Designing a minibinder against pyrrolidone-carboxylate peptidase 2

How does a small protein grip a surface that is partly greasy and partly polar? This site on pyrrolidone-carboxylate peptidase 2, from Photorhabdus laumondii subsp. laumondii, mixes aliphatic and aromatic side chains with aspartates and histidines. Covering nonpolar groups is generally favorable, but stripping water from polar ones has a cost, and a binder must balance the two while fitting the shape of the surface.

The target sequence is: MTTQKTVLITGFEPFGKETINPSWEAAKQLQGRELCGARVEARQLPCVFDVSLACLYAAIDDVQPDLVIAVGQAGGRPNITVERVAININDASIPDNQGNQPINTPIVATGPAAYFATLPINAIVKGLRDAGVPASISQTAGTFVCNHVMYGLLHHLACIYPEIRGGVLHIPYLPEQAARYSGTPSMALETVITALEIAIDEALKNSEDIANNGDTAH

The starting 68-residue binder is: MERFSEEEAEAIARFYGVEEFFRFDGRPDERQLLALASFLARMRPERPSRAARRLLRFYERRIAARRR

All structures and outcomes here are model predictions, and none has been tested experimentally.

In the starting design, the binder's second helix lies against the target helix bearing Ala54, Tyr57 and Asp61. A binder loop covers more of that target helix, and the binder's third helix reaches target Cys159 and Ile160. Each round mutates the current lead, meaning the best design so far, and is judged against it.

In round 1, with F21W and R31G in place, the target is predicted to be engaged worse than by the current lead. Binder Phe21, in the loop, normally rests on target Pro46, Val51 and Cys55, while binder Arg31, in the second helix, forms a salt bridge with target Asp61. Glycine cannot form that bridge and tends to loosen helices, which may contribute. The variant has no reliable pose, so the effect of the larger ring is unclear.

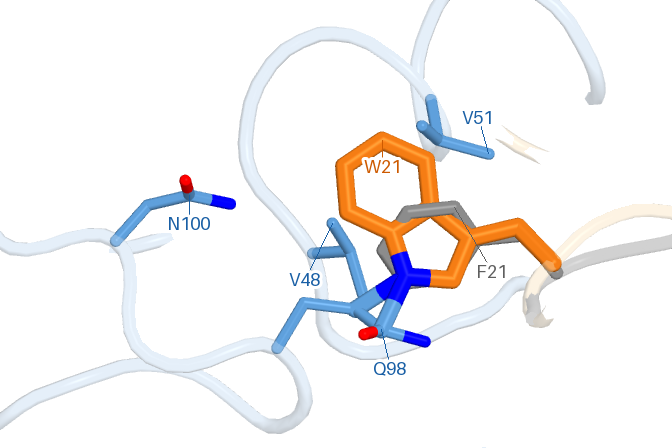
F21W near target Val48, Val51, Gln98 and Asn100, with the old binder laid onto the new pose, the old side chain gray, the new one orange and target residues blue. The close-ups each come from a single predicted structure, whose polar contacts are dashed; some don't hold up in repeat predictions, and the text doesn't count them.

Round 2 brings R31H and Y59Q, and the variant, modelled with the target, appears to be a weaker binder. Histidine is shorter than arginine and mostly neutral, making it a poorer partner for target Asp61. Glutamine removes the ring that binder Tyr59, in the third helix, sets against target Ile160. Either loss could matter, though the new contacts are uncertain.

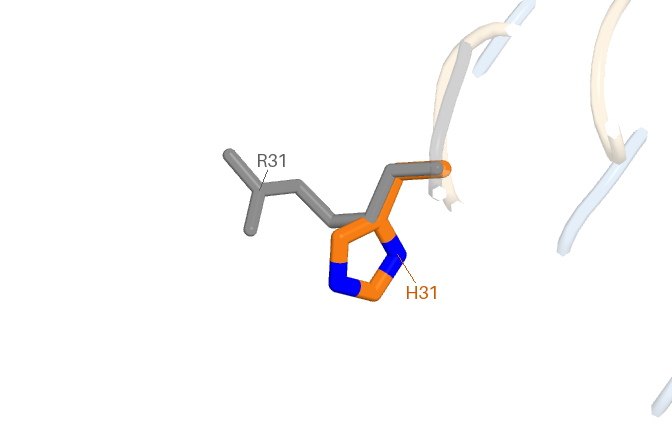
R31H, with the old binder laid onto the new pose and no target residue close enough to draw.

Should the binder carry F21D and F39V, as in round 3, its affinity is expected to fall. Aspartate puts a charge where binder Phe21 meets a nonpolar patch, and valine shortens binder Phe39, which reaches from the second helix to target Asp50 and Ala54. Lost aromatic packing is a plausible cause, although no dependable pose supports it.

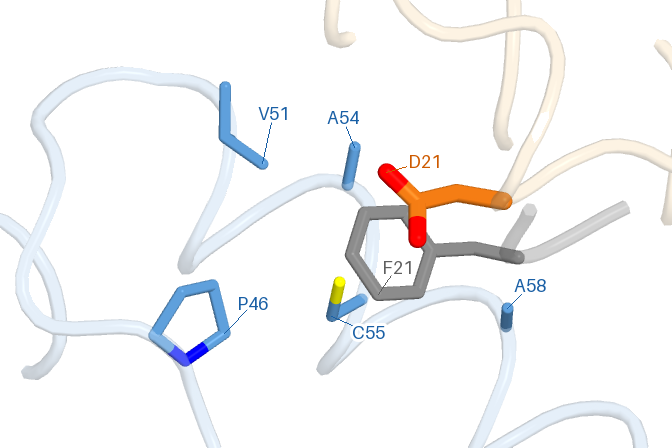
F21D with target Pro46, Val51, Ala54, Cys55 and Ala58.

For S38K and R44Y in round 4, predicted affinity is compromised. Binder Ser38 sits against target Tyr57 and hydrogen-bonds to target His156, a close arrangement that a long lysine would probably disturb. Binder Arg44, in the loop after the second helix, touches target Ala109. Neither replacement can be located with confidence.

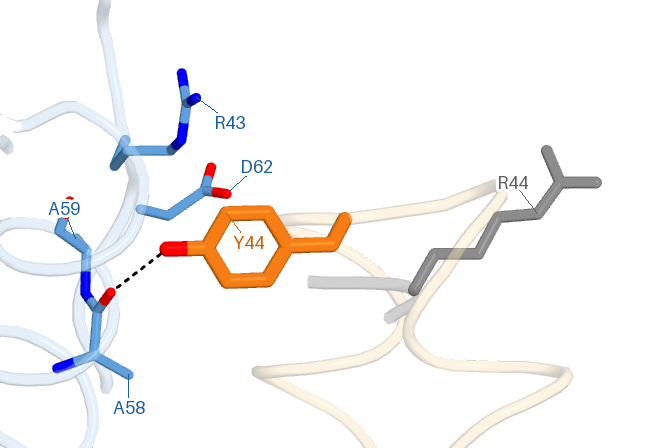
R44Y near target Arg43, Ala58, Ala59 and Asp62, with the old binder overlaid on the new pose.

The A35N and F39L variant of round 5 is computed to be a worse binder than the current lead. Binder Ala35 presents just a methyl group to target Tyr57, whereas asparagine is larger and polar. Leucine keeps binder position 39 greasy but gives up the flat ring lying on target Asp50 and Ala54. Both may spoil the fit, but the pose is too uncertain to tell.

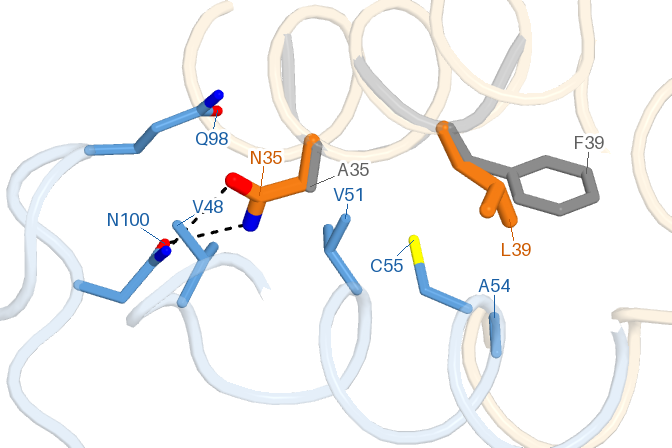
F39L and A35N near target Val48, Val51, Ala54 and Cys55, with the old binder overlaid on the new pose.

With V18Y and A35W in round 6, the target is again predicted to be engaged less well. Binder Val18, in the loop, touches target Ala54, close to where binder Ala35 meets target Tyr57. Large rings at these spots might hold the proteins apart, and no convincing arrangement of the complex emerges.

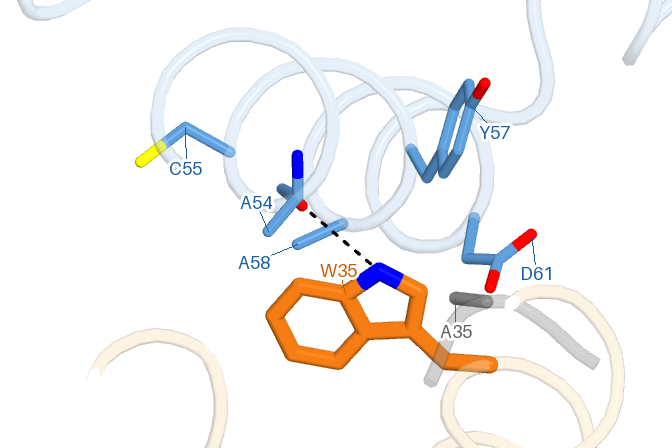
A35W with target Ala54, Cys55, Tyr57, Ala58 and Asp61.

Round 7 combines F39R and R42S, and the modelled variant seems a weaker binder. Arginine puts a charge in place of binder Phe39, while serine probably cannot reach target Leu53 and Tyr57 as binder Arg42 does from the second helix. The new arginine could in principle pair with target Asp50, but there is no trustworthy pose to show this.

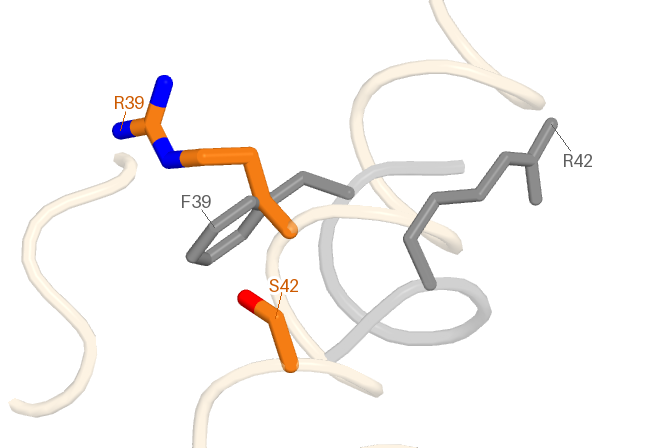
R42S and F39R, with the old binder laid onto the new pose and no target residue close enough to draw.

If the binder takes S38Y and F39Y, as in round 8, its predicted affinity drops. Tyrosine at binder position 38 keeps a hydroxyl but holds it much farther out, probably beyond the spot suited to target His156. At position 39 it adds a polar group to a ring that covers target Ala54. With the pose unresolved, these remain inferences.

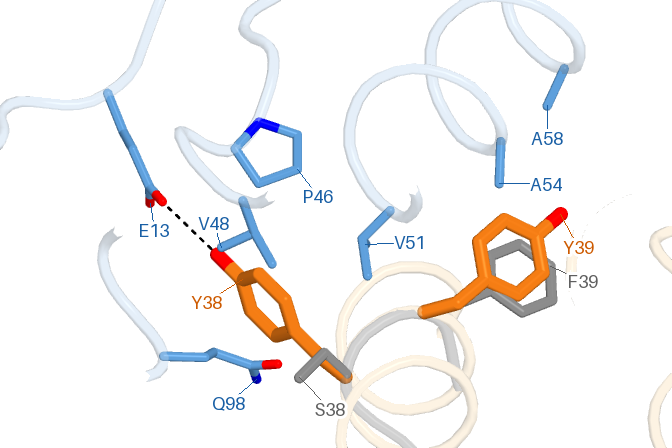
S38Y and F39Y near target Pro46, Val51, Ala54 and Ala58, with the old binder overlaid on the new pose.

Round 9 introduces V18F and Y59V, and computed affinity is compromised. One mutation enlarges the binder side chain facing target Ala54, and the other shrinks the one facing target Ile160. Crowding and a gap are both possible, but the variant cannot be placed reliably.

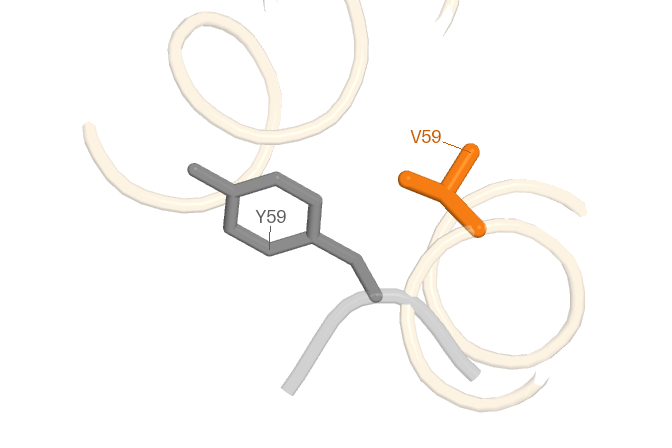
Y59V, with the old binder laid onto the new pose and no target residue close enough to draw.

In round 10, the F21I and M43Q variant is predicted to bind worse than the current lead. Isoleucine is nonpolar but may not span target Pro46, Val51 and Cys55 as binder Phe21 does. Glutamine is more polar than binder Met43, which ends the second helix against target Asp50. The new contacts are uncertain, and the starting design remains the current lead.

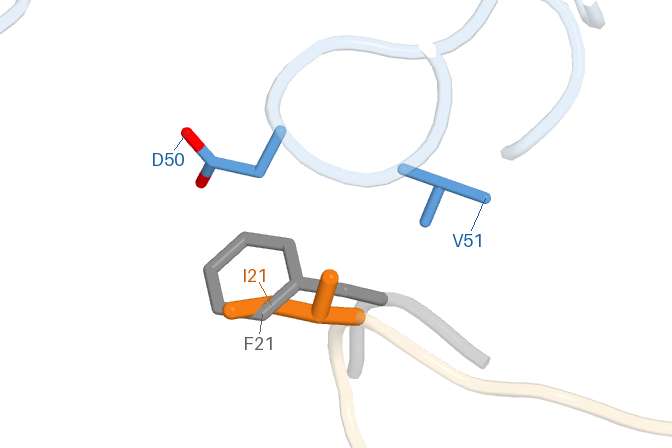
F21I near target Asp50 and Val51, with the old binder overlaid on the new pose.

With D29R and M43L in round 11, the target is predicted to be engaged far better than by the current lead. Binder Asp29, in the loop before the second helix, holds a negative charge near target Asp61, and arginine turns that likely repulsion into a salt bridge. Binder Leu43 keeps methionine's contact with target Asp50, while binder Phe21 trades target Pro46 for Ala54. The charge reversal is the more obvious explanation, but leucine's share cannot be separated. Both mutations are carried forward.

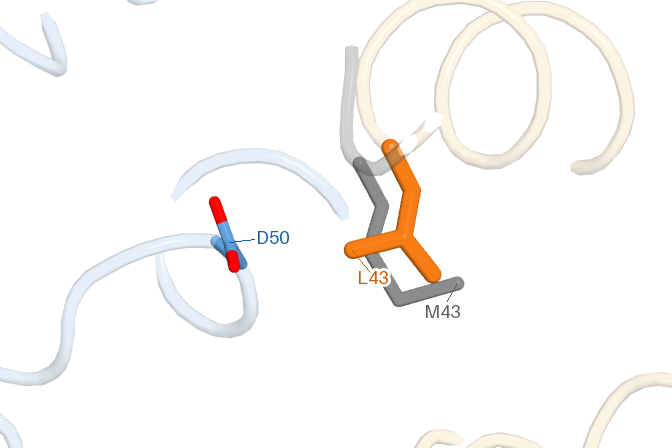
M43L beside target Asp50.

Round 12 adds D25R and R42V, and the modelled variant appears to be a far stronger binder. Before the change, binder Arg42 lies across target Asp50, Leu53, Ile107 and Val108 and forms a salt bridge with that aspartate. Valine touches only target Leu53, and the bridge from binder Arg29 to target Asp61 also disappears. Binder loop position 25 has no lasting target contact in either form. The contacts therefore do not explain the gain. A compact valine may cost less to immobilize, or Arg25 may favor the acidic site from a distance. Both mutations join the current lead.

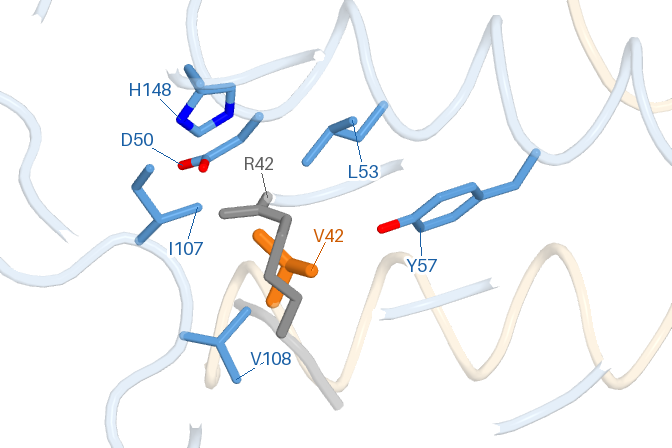
R42V with target Asp50, Leu53, Tyr57, Ile107, Val108 and His148.

Should the binder carry Q32N and A35I, as in round 13, its affinity is expected to fall sharply. Binder Gln32, in the second helix, only grazes target Asp61, whereas binder Ala35 sits directly on target Tyr57. No reliable pose results. Asparagine, tryptophan and isoleucine at position 35 have all accompanied losses, suggesting little room there, though each comes with another mutation.

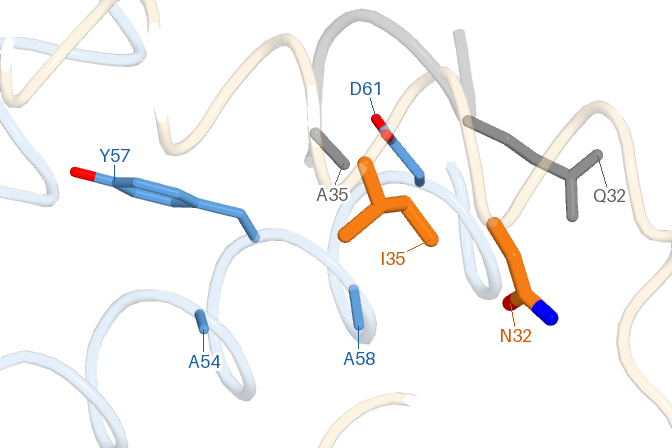
A35I and Q32N with target Ala54, Tyr57, Ala58 and Asp61.

For A41E and R62Y in round 14, predicted affinity is improved. Neither original residue touches the target consistently. Binder Glu41 now reaches from the second helix to rest on target Val108 and hydrogen-bond to target His155, while binder Tyr62, in the third helix, covers target Ile160. Binder Arg29 regains its salt bridge and binder Val42 picks up target Asp50, although binder Arg66 leaves target Pro162. Either mutation could help by widening the interface, and both are kept.

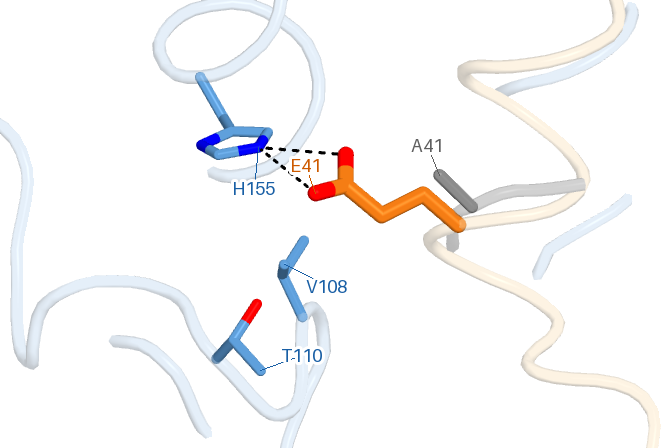
A41E with target Val108, Thr110 and His155.

The L34F and V42L variant of round 15 is computed to be a far worse binder than the current lead. Binder Phe34, in the second helix, touches target Ile160 just as leucine does. Binder Leu42 keeps target Asp50 and Leu53 and adds Tyr57 and Ile107. Binder Arg31 also gains contact with target Asp61 and hydrogen bonds to target Tyr161 and the Ile60 backbone. These additions do not explain the loss, though the larger side chains may strain the fit.

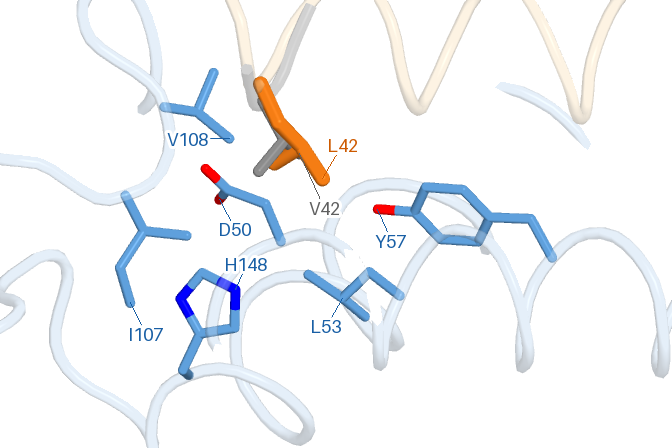
V42L with target Asp50, Leu53, Tyr57, Ile107, Val108 and His148.

With F21W and I63R in round 16, the target is predicted to be engaged about as well as by the current lead. Binder Trp21 retains target Val51 and Cys55 and reaches Pro46, leaving target Ala54 to binder Phe22. In the third helix, binder Arg63 preserves isoleucine's contact with target Cys159, perhaps through its aliphatic stem. Both changes seem tolerated, unless their effects cancel, and neither is kept.

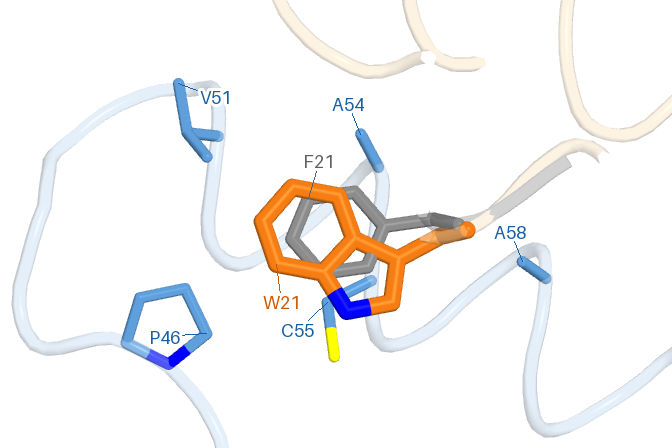
F21W with target Pro46, Val51, Ala54, Cys55 and Ala58.

Round 17 pairs F21W with V42M, and the modelled variant seems a far weaker binder. Binder Trp21 makes the same contacts as in round 16, which points suspicion at methionine. Binder Met42 extends beyond target Asp50 and Leu53 to Ile107 and Val108, while binder Glu41 loses target Val108 and binder Leu43 loses target Asp50. The longer side chain may displace its neighbors, and a new contact between binder Arg31 and target Asp61 apparently does not compensate. The current lead stands.

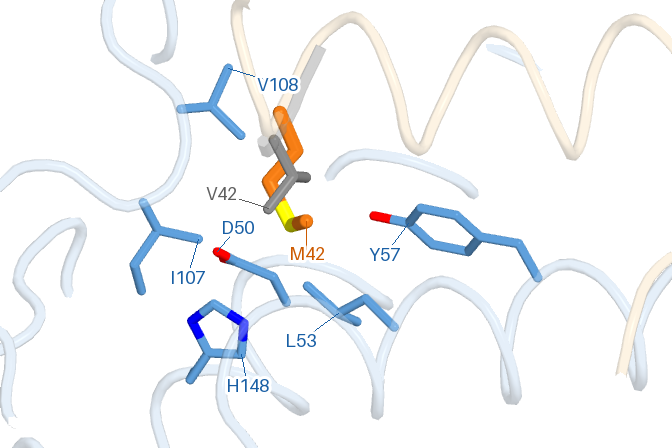
V42M with target Asp50, Leu53, Tyr57, Ile107, Val108 and His148.

The best design overall comes from round 14. It carries D25R, D29R, A41E, R42V, M43L and R62Y, has a confidently modelled interface, and is predicted to bind far better than the start.

Its sequence is: MERFSEEEAEAIARFYGVEEFFRFRGRPRERQLLALASFLEVLRPERPSRAARRLLRFYERYIAARRR

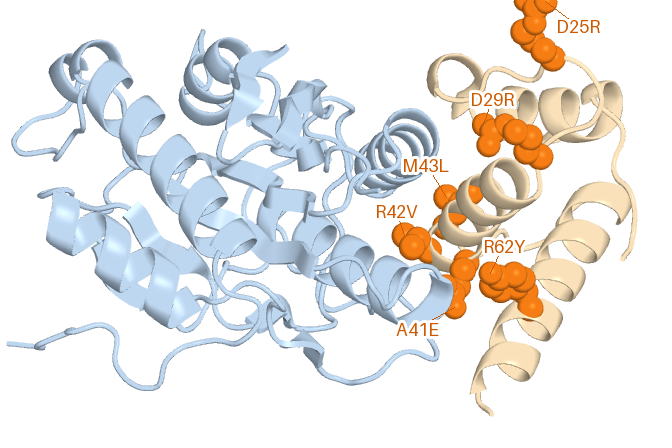
The whole final complex, with the target pale blue, the binder pale orange and side chains that differ from the start as orange spheres.

For this target, the predictions favor a closely fitted core of large and small side chains. Binder position 21 suits an aromatic ring over target Val51 and Cys55, with binder Val18, Phe22 and Phe39 covering the surface around target Ala54 and Ala58. Against target Tyr57, they favor the binder's small Ala35 and Ser38, the serine also bonding to target His156. Binder position 42 does best with a compact valine on target Leu53, next to binder Leu43.

Around that core, the favored design offers Arg29 to target Asp61, Glu41 to target His155, and Leu34, Tyr59 and Tyr62 to target Ile160. Because the mutations come in pairs, each preference is an inference. Together, the predictions argue against a negative charge beside target Asp61, replacing binder Phe39, removing the rings at binder positions 21 and 59, and adding bulk at binder positions 18, 35, 38 or 42, even where a longer side chain touches more of the target.